Client: This site on a NUDIX domain-containing protein from Flavobacteriales mixes aromatic rings, charged side chains and exposed backbone. How does a minibinder cover the greasy parts without leaving polar groups buried and unpaired?

The target is: MKQMRFCPQCGNKSLRWDGEKKWDCPDCDFVLFHNCAAAVAVVVKCGEEILLTRRNQEPCKGKLDLAGGFSDPGESAEETCARELREELKLEAAPGDFKILCTMHNVYHYKGIDYNTLDIFFELNLAEKPDFTLAEEEIGEVLWLKKSEIKPEEIAFESQKKFFREYLAQ

The starting binder is: GPFSRMKRVKLRVRMRNAKGEVKVREYDFENENPEQQIRLHVLRLVNDAMEEFGAESVEVELEISD

Predicted complex (target, then binder):
């Protein structure tokens, strides 16, 4: 990780990386943790089919995506799932409707910094396929695919590709 | 998916070097990361600017908004 030595609070060239999890300044009370961000991804199922969305925005325009996103402060992962489905698909589900499948560590590089995420994968089973209202600028289409029809290389994000490679092998 | 919630980041970096010269860098951009990751990116921007200018002191103004 590129060395950062200037404290943004006091301006001294004394900022320290502890080798693991935080920067701090010995000259003032500045601390910044390099925390892992929590994100959810939801496998929405109806029968043998899995819901995927085709992205209509960068990054990865035209690739397939699972519903989900980063957790907000004060949310459980299940609450994040419920909120993200409501926002993206106008799909109402209670936090208790989501079953955890697995977790995966992910690292992505952005403008000289590696960001760590904890990706939590959930399942939501639906009795029937709902009519979706799409945010057309963000989502180009909705697809219901069987496991045999899902190609990991067409998935937008690496943690989801890894998830599907393992999931489809079962 | 992840990255669907945009935040606007406004950052002003006012720097002074040993000769008393002042330089101001302003950044205005959108970012889909959680605030904590945005703050880490901001730390990178501030450090890069101070190294480039040879600064000895800094005043930072940061606004993150939806």
């Amino acid at each position: 990780m590129k060395q950062m030595r200037f404290c943004p609070q006091c301006g001294n060239k004394s900022l320290r990386w502890d080798g693991e999890k935080k920067w701090d300044c010995p000259d003032c009370d500045f601390v910044l943790f390099h925390n892992c961000a929590a994100a959810v991804a939801v496998v929405v199922k109806c029968g043998e089919e899995i819901l995927l969305t085709r992205r209509n925005q960068e990054p990865c325009k035209g690739k397939l995506d699972l519903a989900g996103g980063f957790s907000d402060p004060g949310e459980s992962a299940e609450e994040t799932c419920a909120r993200e489905l409501r926002e993206e698909l106008k799909l109402e589900a209670a936090p208790g409707d989501f079953k955890i499948l697995c977790t995966m560590h992910n690292v992505y590089h952005y403008k000289g910094i590696d960001y760590n995420t904890l990706d939590i994968f959930f399942e939501l089973n639906l009795a029937e396929k709902p009519d979706f209202t799409l945010a057309e600028e963000e989502i180009g289409e909705v697809l219901w695919l069987k496991k045999s029809e899902i190609k990991p290389e067409e998935i937008a994000f690496e943690s989801q590709k890894k998830f599907f490679r393992e999931y489809l092998a079962q | 998916g992840p990255f669907s919630r945009m935040k606007r980041v406004k950052l002003r970096v006012r720097m002074r070097n040993a000769k008393g010269e002042v330089k101001v860098r302003e950044y205005d951009f959108e970012n889909e990361n959680p605030e904590q990751q945005i703050r880490l990116h901001v730390l990178r921007l501030v450090n890069d600017a101070m190294e480039e200018f040879g600064a000895e002191s800094v005043e930072v103004e940061l606004e993150i908004s939806d």

Consultant: We can compare a series of variants, each against its parent, the best design up to that point. All structures and shifts in binding here come from computation, not measurement.

Client: Take N33F. The binder's loop residue Asn33 touches and hydrogen-bonds to target Tyr108.

Consultant: This design is predicted to bind much more tightly and becomes the parent. Phe33 lies against target Phe70, Tyr108 and Tyr115. Burying a ring in that aromatic cluster probably more than repays the lost hydrogen bond.

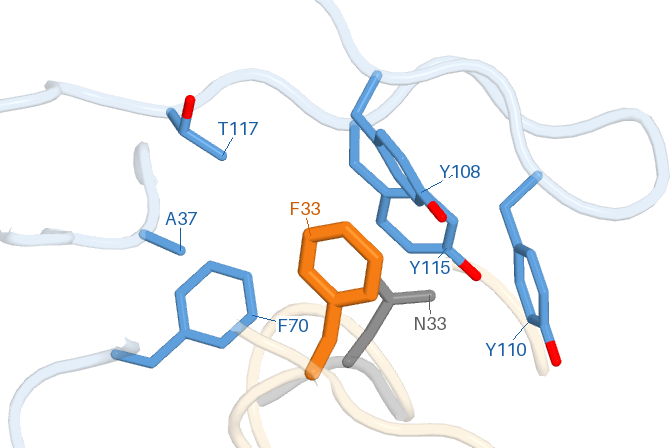
N33F beside target Phe70, Tyr108 and Tyr115, with the old side chain gray, the new one orange and target residues blue. Only one of the repeated predictions is pictured each time, with dashes for its possible hydrogen bonds; the text follows the consensus of the predictions, so the two can differ.

Client: What about N47W? Asn47, on the binder's helix, touches target Met4 and Phe6 and hydrogen-bonds to the target backbone at Arg5 and Phe6.

Consultant: It underperforms badly in silico. Tryptophan keeps the Phe6 bond and reaches target Leu15, but loses the Arg5 bond, while binder Leu43 parts from target Leu15 and Trp23. The bulky ring seems to disrupt both backbone pairing and neighboring packing.

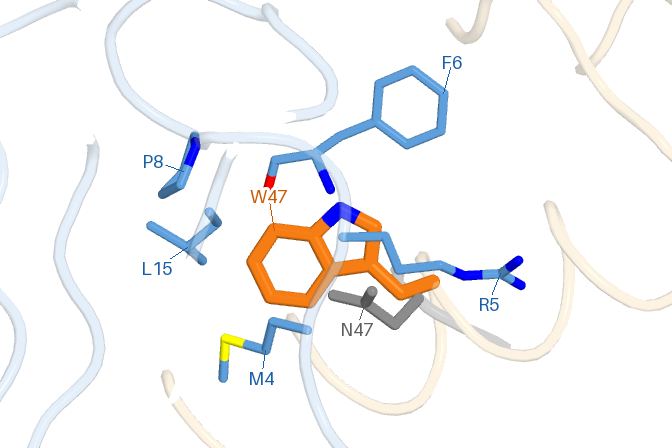
N47W with target Met4, Arg5, Phe6 and Leu15.

Client: R5D reverses a charge. The binder's loop residue Arg5 forms a salt bridge with target Asp72 but sits near target Arg83.

Consultant: Predicted binding is about the same, so the parent stays. Asp5 pairs with Arg83 but lies near target Asp72, Glu84 and Glu87. On this mixed patch, either charge probably meets offsetting attraction and repulsion.

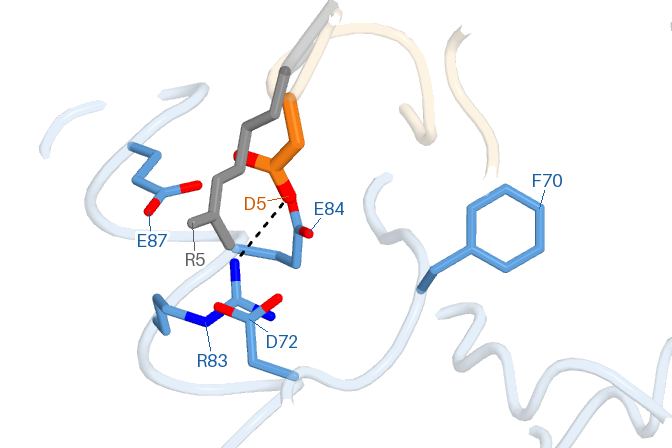
R5D among target Asp72, Arg83, Glu84 and Glu87.

Client: And G1Y? The binder's terminal Gly1 uses its backbone to hydrogen-bond with target Gly68 and Glu88.

Consultant: The change is predicted to be harmless, but offers no gain and is not kept. Tyr1 touches target residues including Ala39, Val40 and Phe157 and bonds to Asp119, while its backbone switches to target Arg55, Asp65 and Leu66. The new interactions may simply replace the old.

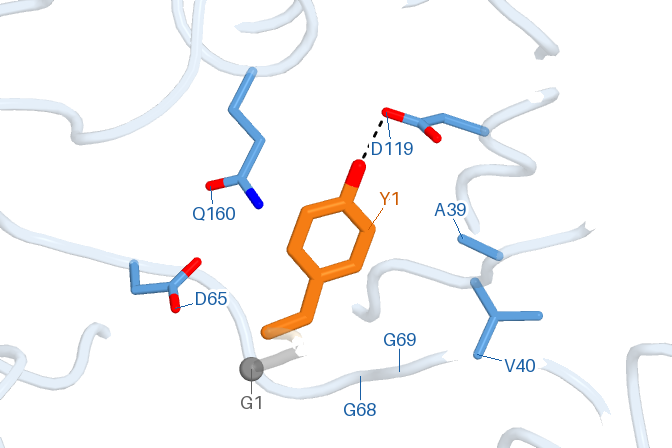
G1Y near target Ala39, Val40, Gly68 and Asp119.

Client: How does L43E fare? Leu43, on the binder's helix, nestles among target Met4, Pro8, Leu15, Trp23 and Leu32.

Consultant: By the model, this design is far less likely to bind. Of those partners, Glu43 keeps only Pro8. A carboxylate is costly to strip of water, and this hydrophobic pocket presumably offers little in return.

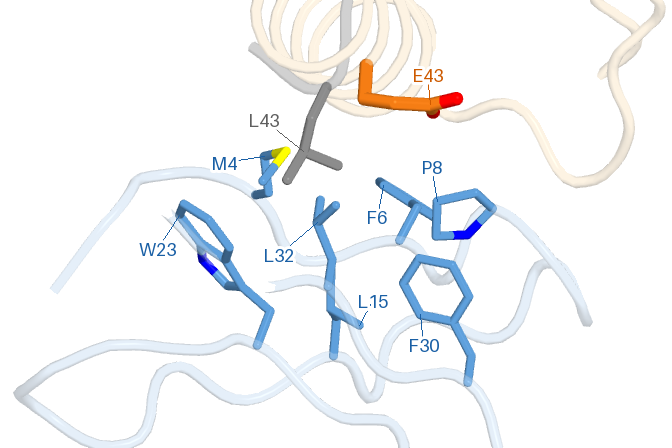
L43E with target Met4, Pro8, Leu15, Trp23 and Leu32.

Client: Consider P2I/N31M/P34Y/E51F. In the parent, Pro2 touches target Phe70 and Phe157, Asn31 bonds to target Tyr115, Pro34 meets target Ala37 and Phe70, and Glu51 rests on target Phe6.

Consultant: Together they underperform in silico. On the target, Ile2 touches Phe70 and Tyr108, Met31 meets Tyr110 and Tyr115, Tyr34 shifts toward Asp72, and Phe51 only grazes Phe6. Losing Asn31's bond or Pro34's fit could matter, but no single change can be blamed.

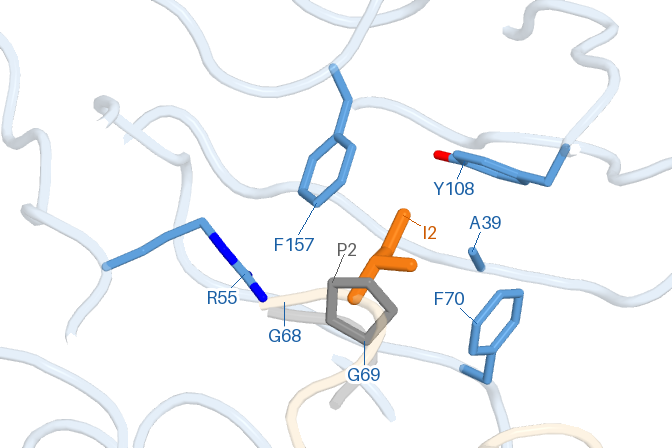
P2I near target Arg55, Phe70, Tyr108 and Phe157.

Client: What of E32P? The binder's loop residue Glu32 only brushes target Phe70 and Tyr110.

Consultant: That is predicted to be helpful and is carried forward. Pro32 rests against Tyr110, which binder Phe3 now reaches too. Proline restricts the backbone, so it may also steady the loop carrying binder Phe33.

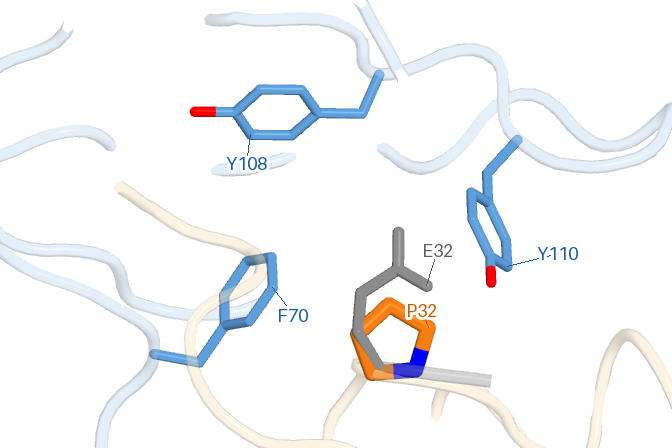
E32P beside target Phe70, Tyr108 and Tyr110.

Client: And P2I alone? Binder Pro2 now touches target Phe70, Tyr108 and Phe157.

Consultant: It comes out level in silico, and the parent stays. Ile2 keeps Phe70 and Tyr108 and trades Phe157 for target Gly69. One compact hydrophobic side chain apparently serves about as well as the other.

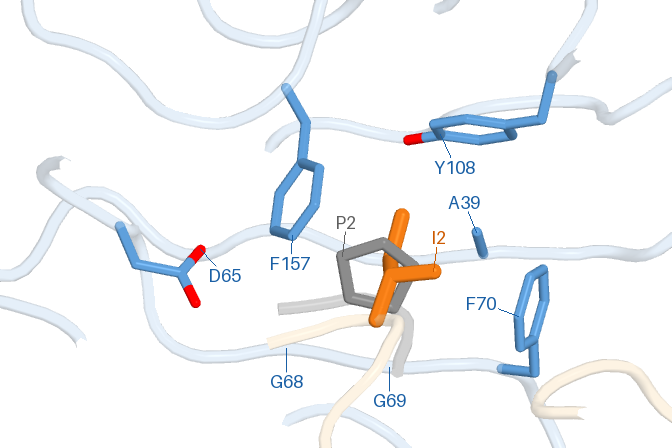
P2I with target Gly69, Phe70, Tyr108 and Phe157.

Client: What happens with F3I/F33M/Q37M/L43I? Binder Phe3 and Phe33 both touch target Tyr108 and Tyr110, Gln37 bonds to the backbone of target Asn35, and Leu43 fills its hydrophobic pocket.

Consultant: The design is predicted to bind much more weakly. Ile3 leaves the aromatic cluster, Met33 loses Tyr110, Met37 lacks the hydrogen bond, and Ile43 misses target Leu15 and Trp23. The effects cannot be separated, but they suggest that hydrophobicity without the matching shape is insufficient.

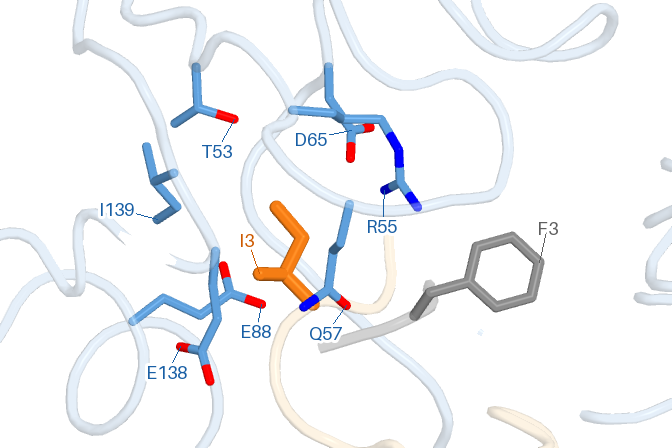
F3I near target Arg55, Gln57 and Glu138.

Client: A55M lengthens a binder loop residue, Ala55, that scarcely reaches target Phe6. Does that matter?

Consultant: It is predicted to be harmful. Met55 still only skims Phe6, and the contacts do not explain the decline.

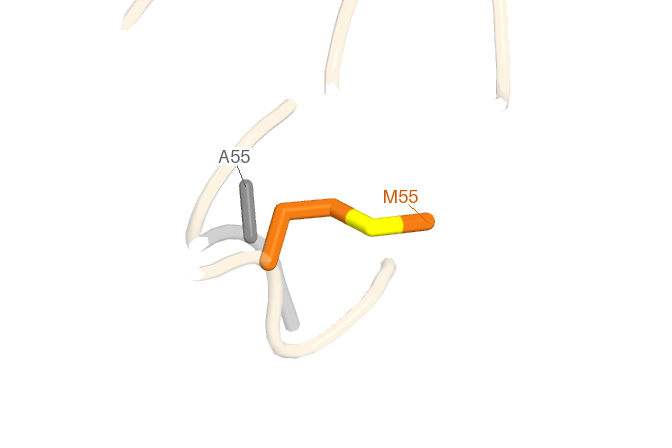
A55M, with no target residue close enough to be drawn.

Client: How about P2T/F33V/N47W/D48W? Binder Pro2 and Phe33 sit in the aromatic cluster, Asn47 pairs with target backbone, and Asp48 forms a salt bridge with target Lys2.

Consultant: This one is far less likely to bind, by the model. It cannot be placed reliably, so its contacts are unknown. N47W is already unfavorable alone and plausibly contributes.

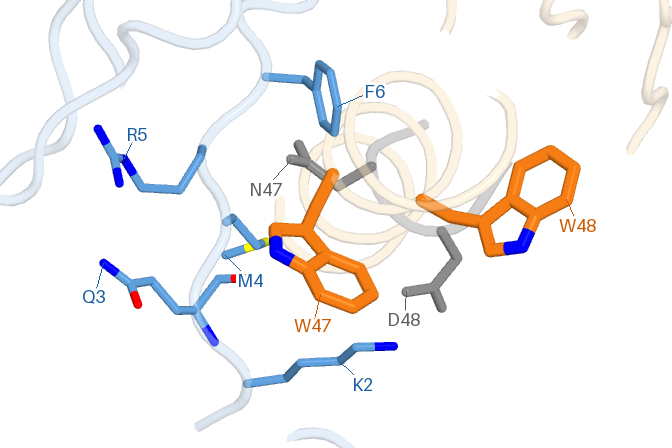
N47W and D48W laid onto the parent's pose, near target Lys2, Met4, Arg5 and Phe6.

Client: And P2M/R5H/E51R/E56G? Binder Pro2 touches its three aromatic partners, Arg5 bridges to target Asp72 and Glu87, Glu51 touches target Phe6, and Glu56 grazes target Gly11.

Consultant: The combination outperforms the parent in silico and replaces it. Met2 keeps all three rings, adds target Ala39, and bonds through its backbone to target Arg55 and Asp65. His5 hydrogen-bonds to target Glu84, while Arg51 and Gly56 make little contact. The gain may arise near the binder's amino terminus, though no design isolates it.

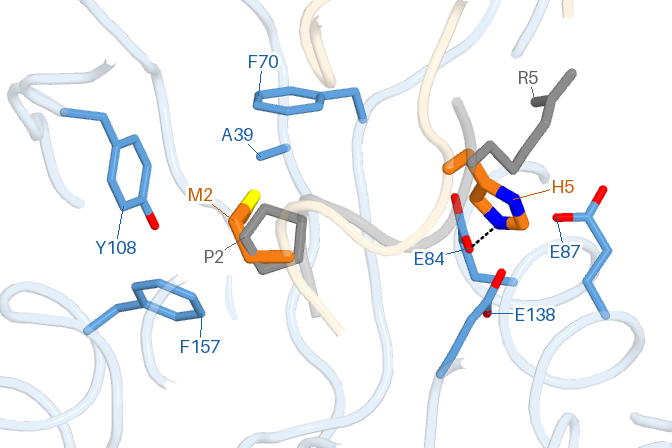
P2M and R5H with target Ala39, Phe70, Glu84, Tyr108 and Phe157.

Client: N47V puts a similarly sized residue where binder Asn47 bonds to the backbone of target Arg5 and Phe6. What follows?

Consultant: Much weaker binding is predicted. Val47 touches only target Met4, and its side chain cannot hydrogen-bond. Taken with N47W, this suggests the position needs asparagine's polar amide as well as its modest size.

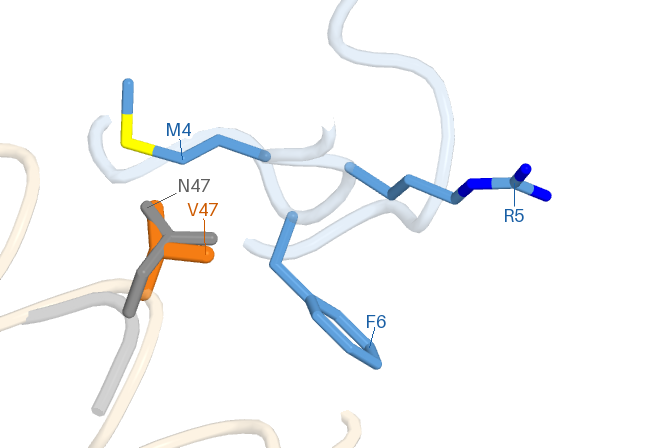
N47V beside target Met4, Arg5 and Phe6.

Client: What about F33K/Q36E/L40R/N47Q? Binder Phe33 lies among the aromatics, Gln36 bonds to the backbone of the target's own Phe33, Leu40 touches target Trp23, Leu32, His34 and Tyr115, and Asn47 makes its backbone bonds.

Consultant: It underperforms severely in silico, with no dependable bound arrangement. Placing charges on two hydrophobic surfaces is a plausible cause, although the other changes may share the blame.

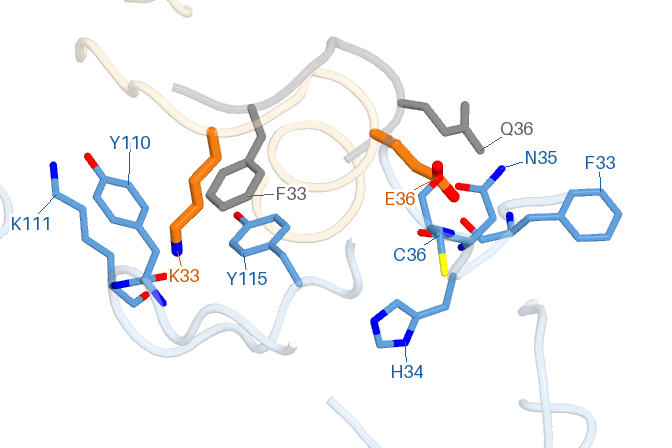
F33K and Q36E laid onto the parent's pose, near target Phe33, Asn35, Tyr110 and Tyr115.

Client: M50W enlarges Met50, which lies on the binder's helix against target Phe6 and Gly11. How does it do?

Consultant: The change is predicted to be very harmful. Trp50 keeps both partners, while binder Val58 loses target Pro8. The rigid ring may push the neighboring strand away, but the contacts only partly explain so large a drop.

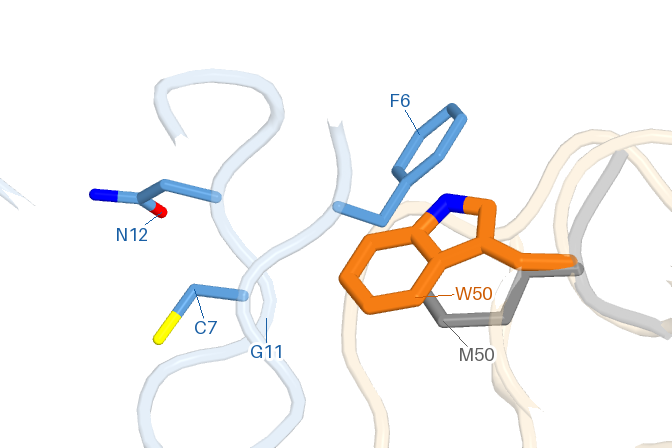
M50W with target Phe6, Cys7, Gly11 and Asn12.

Client: And M2G/S4G/N47Q/G56V? Binder Met2 reaches target Ala39 and the aromatics, Asn47 pairs with target backbone, and Ser4 and Gly56 hardly touch the target.

Consultant: By the model, binding is much less likely, and no trustworthy placement emerges. Removing Met2's side chain and loosening that loop could be costly. N47Q may be too, but it never appears alone.

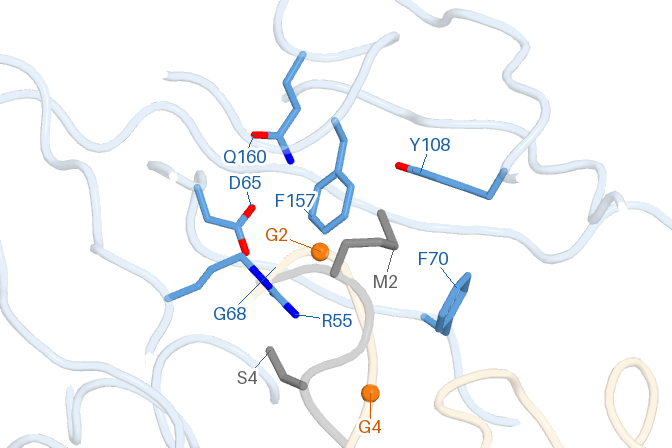
M2G and S4G laid onto the parent's pose, near target Arg55, Asp65, Phe70 and Phe157.

Client: What does L40Q do? Leu40, on the binder's helix, contacts target Trp23, Leu32, His34 and Tyr115.

Consultant: The design is predicted to bind more weakly. Gln40 keeps Trp23 and His34, even hydrogen-bonding to the latter, but loses Leu32 and Tyr115. The new bond apparently does not repay the lost hydrophobic contact.

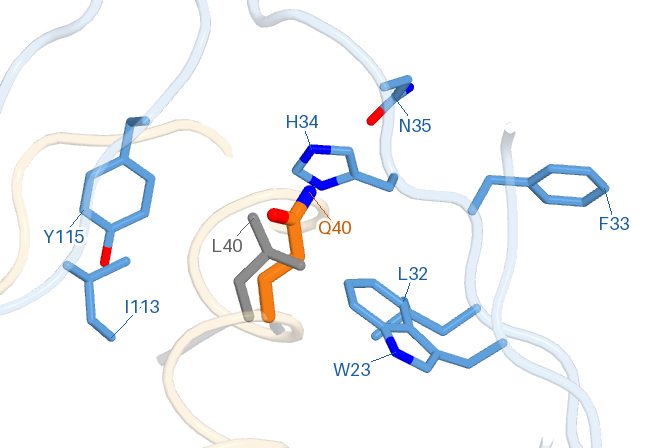
L40Q among target Trp23, Leu32, His34 and Tyr115.

Client: Which design comes out best overall?

Consultant: The one carrying P2M/R5H/E32P/N33F/E51R/E56G. It far outperforms the start in silico, with a confidently modelled interface.

Its sequence is: GMFSHMKRVKLRVRMRNAKGEVKVREYDFENPFPEQQIRLHVLRLVNDAMREFGAGSVEVELEISD

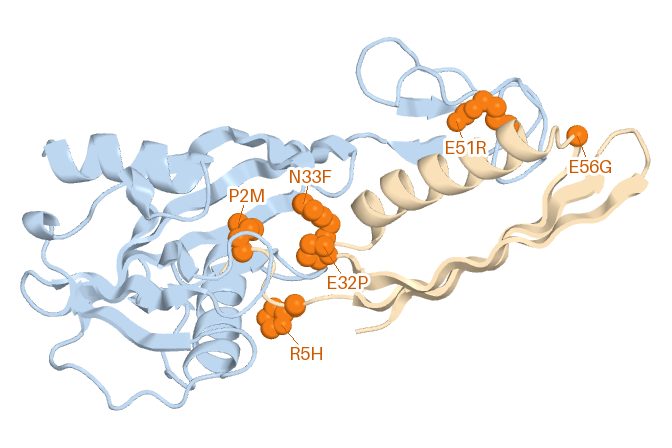
The whole final complex, with the target pale blue, the binder pale orange and side chains that differ from the start as orange spheres.

Client: So what does this target want from a binder?

Consultant: The predictions favor covering two hydrophobic regions. The target's aromatic cluster of Phe70, Tyr108, Tyr110, Tyr115 and Phe157 suits a ring at binder position 33, with proline at 32. Binder Met2 and Phe3 also lie there, though their individual worth is less certain. The surface around target Trp23 and Leu32 favors leucines at binder positions 40 and 43.

Exposed target backbone calls for polar partners, most clearly asparagine at binder position 47, with binder Gln36 and Gln37 making similar bonds. Binder positions 1 and 5 appear more tolerant.

The predictions disfavor polar or charged replacements for the two leucines, tryptophan or valine at 47, and extra bulk at 50 or 55. A new contact appears useful only when it costs less in existing packing and hydrogen bonds than it adds.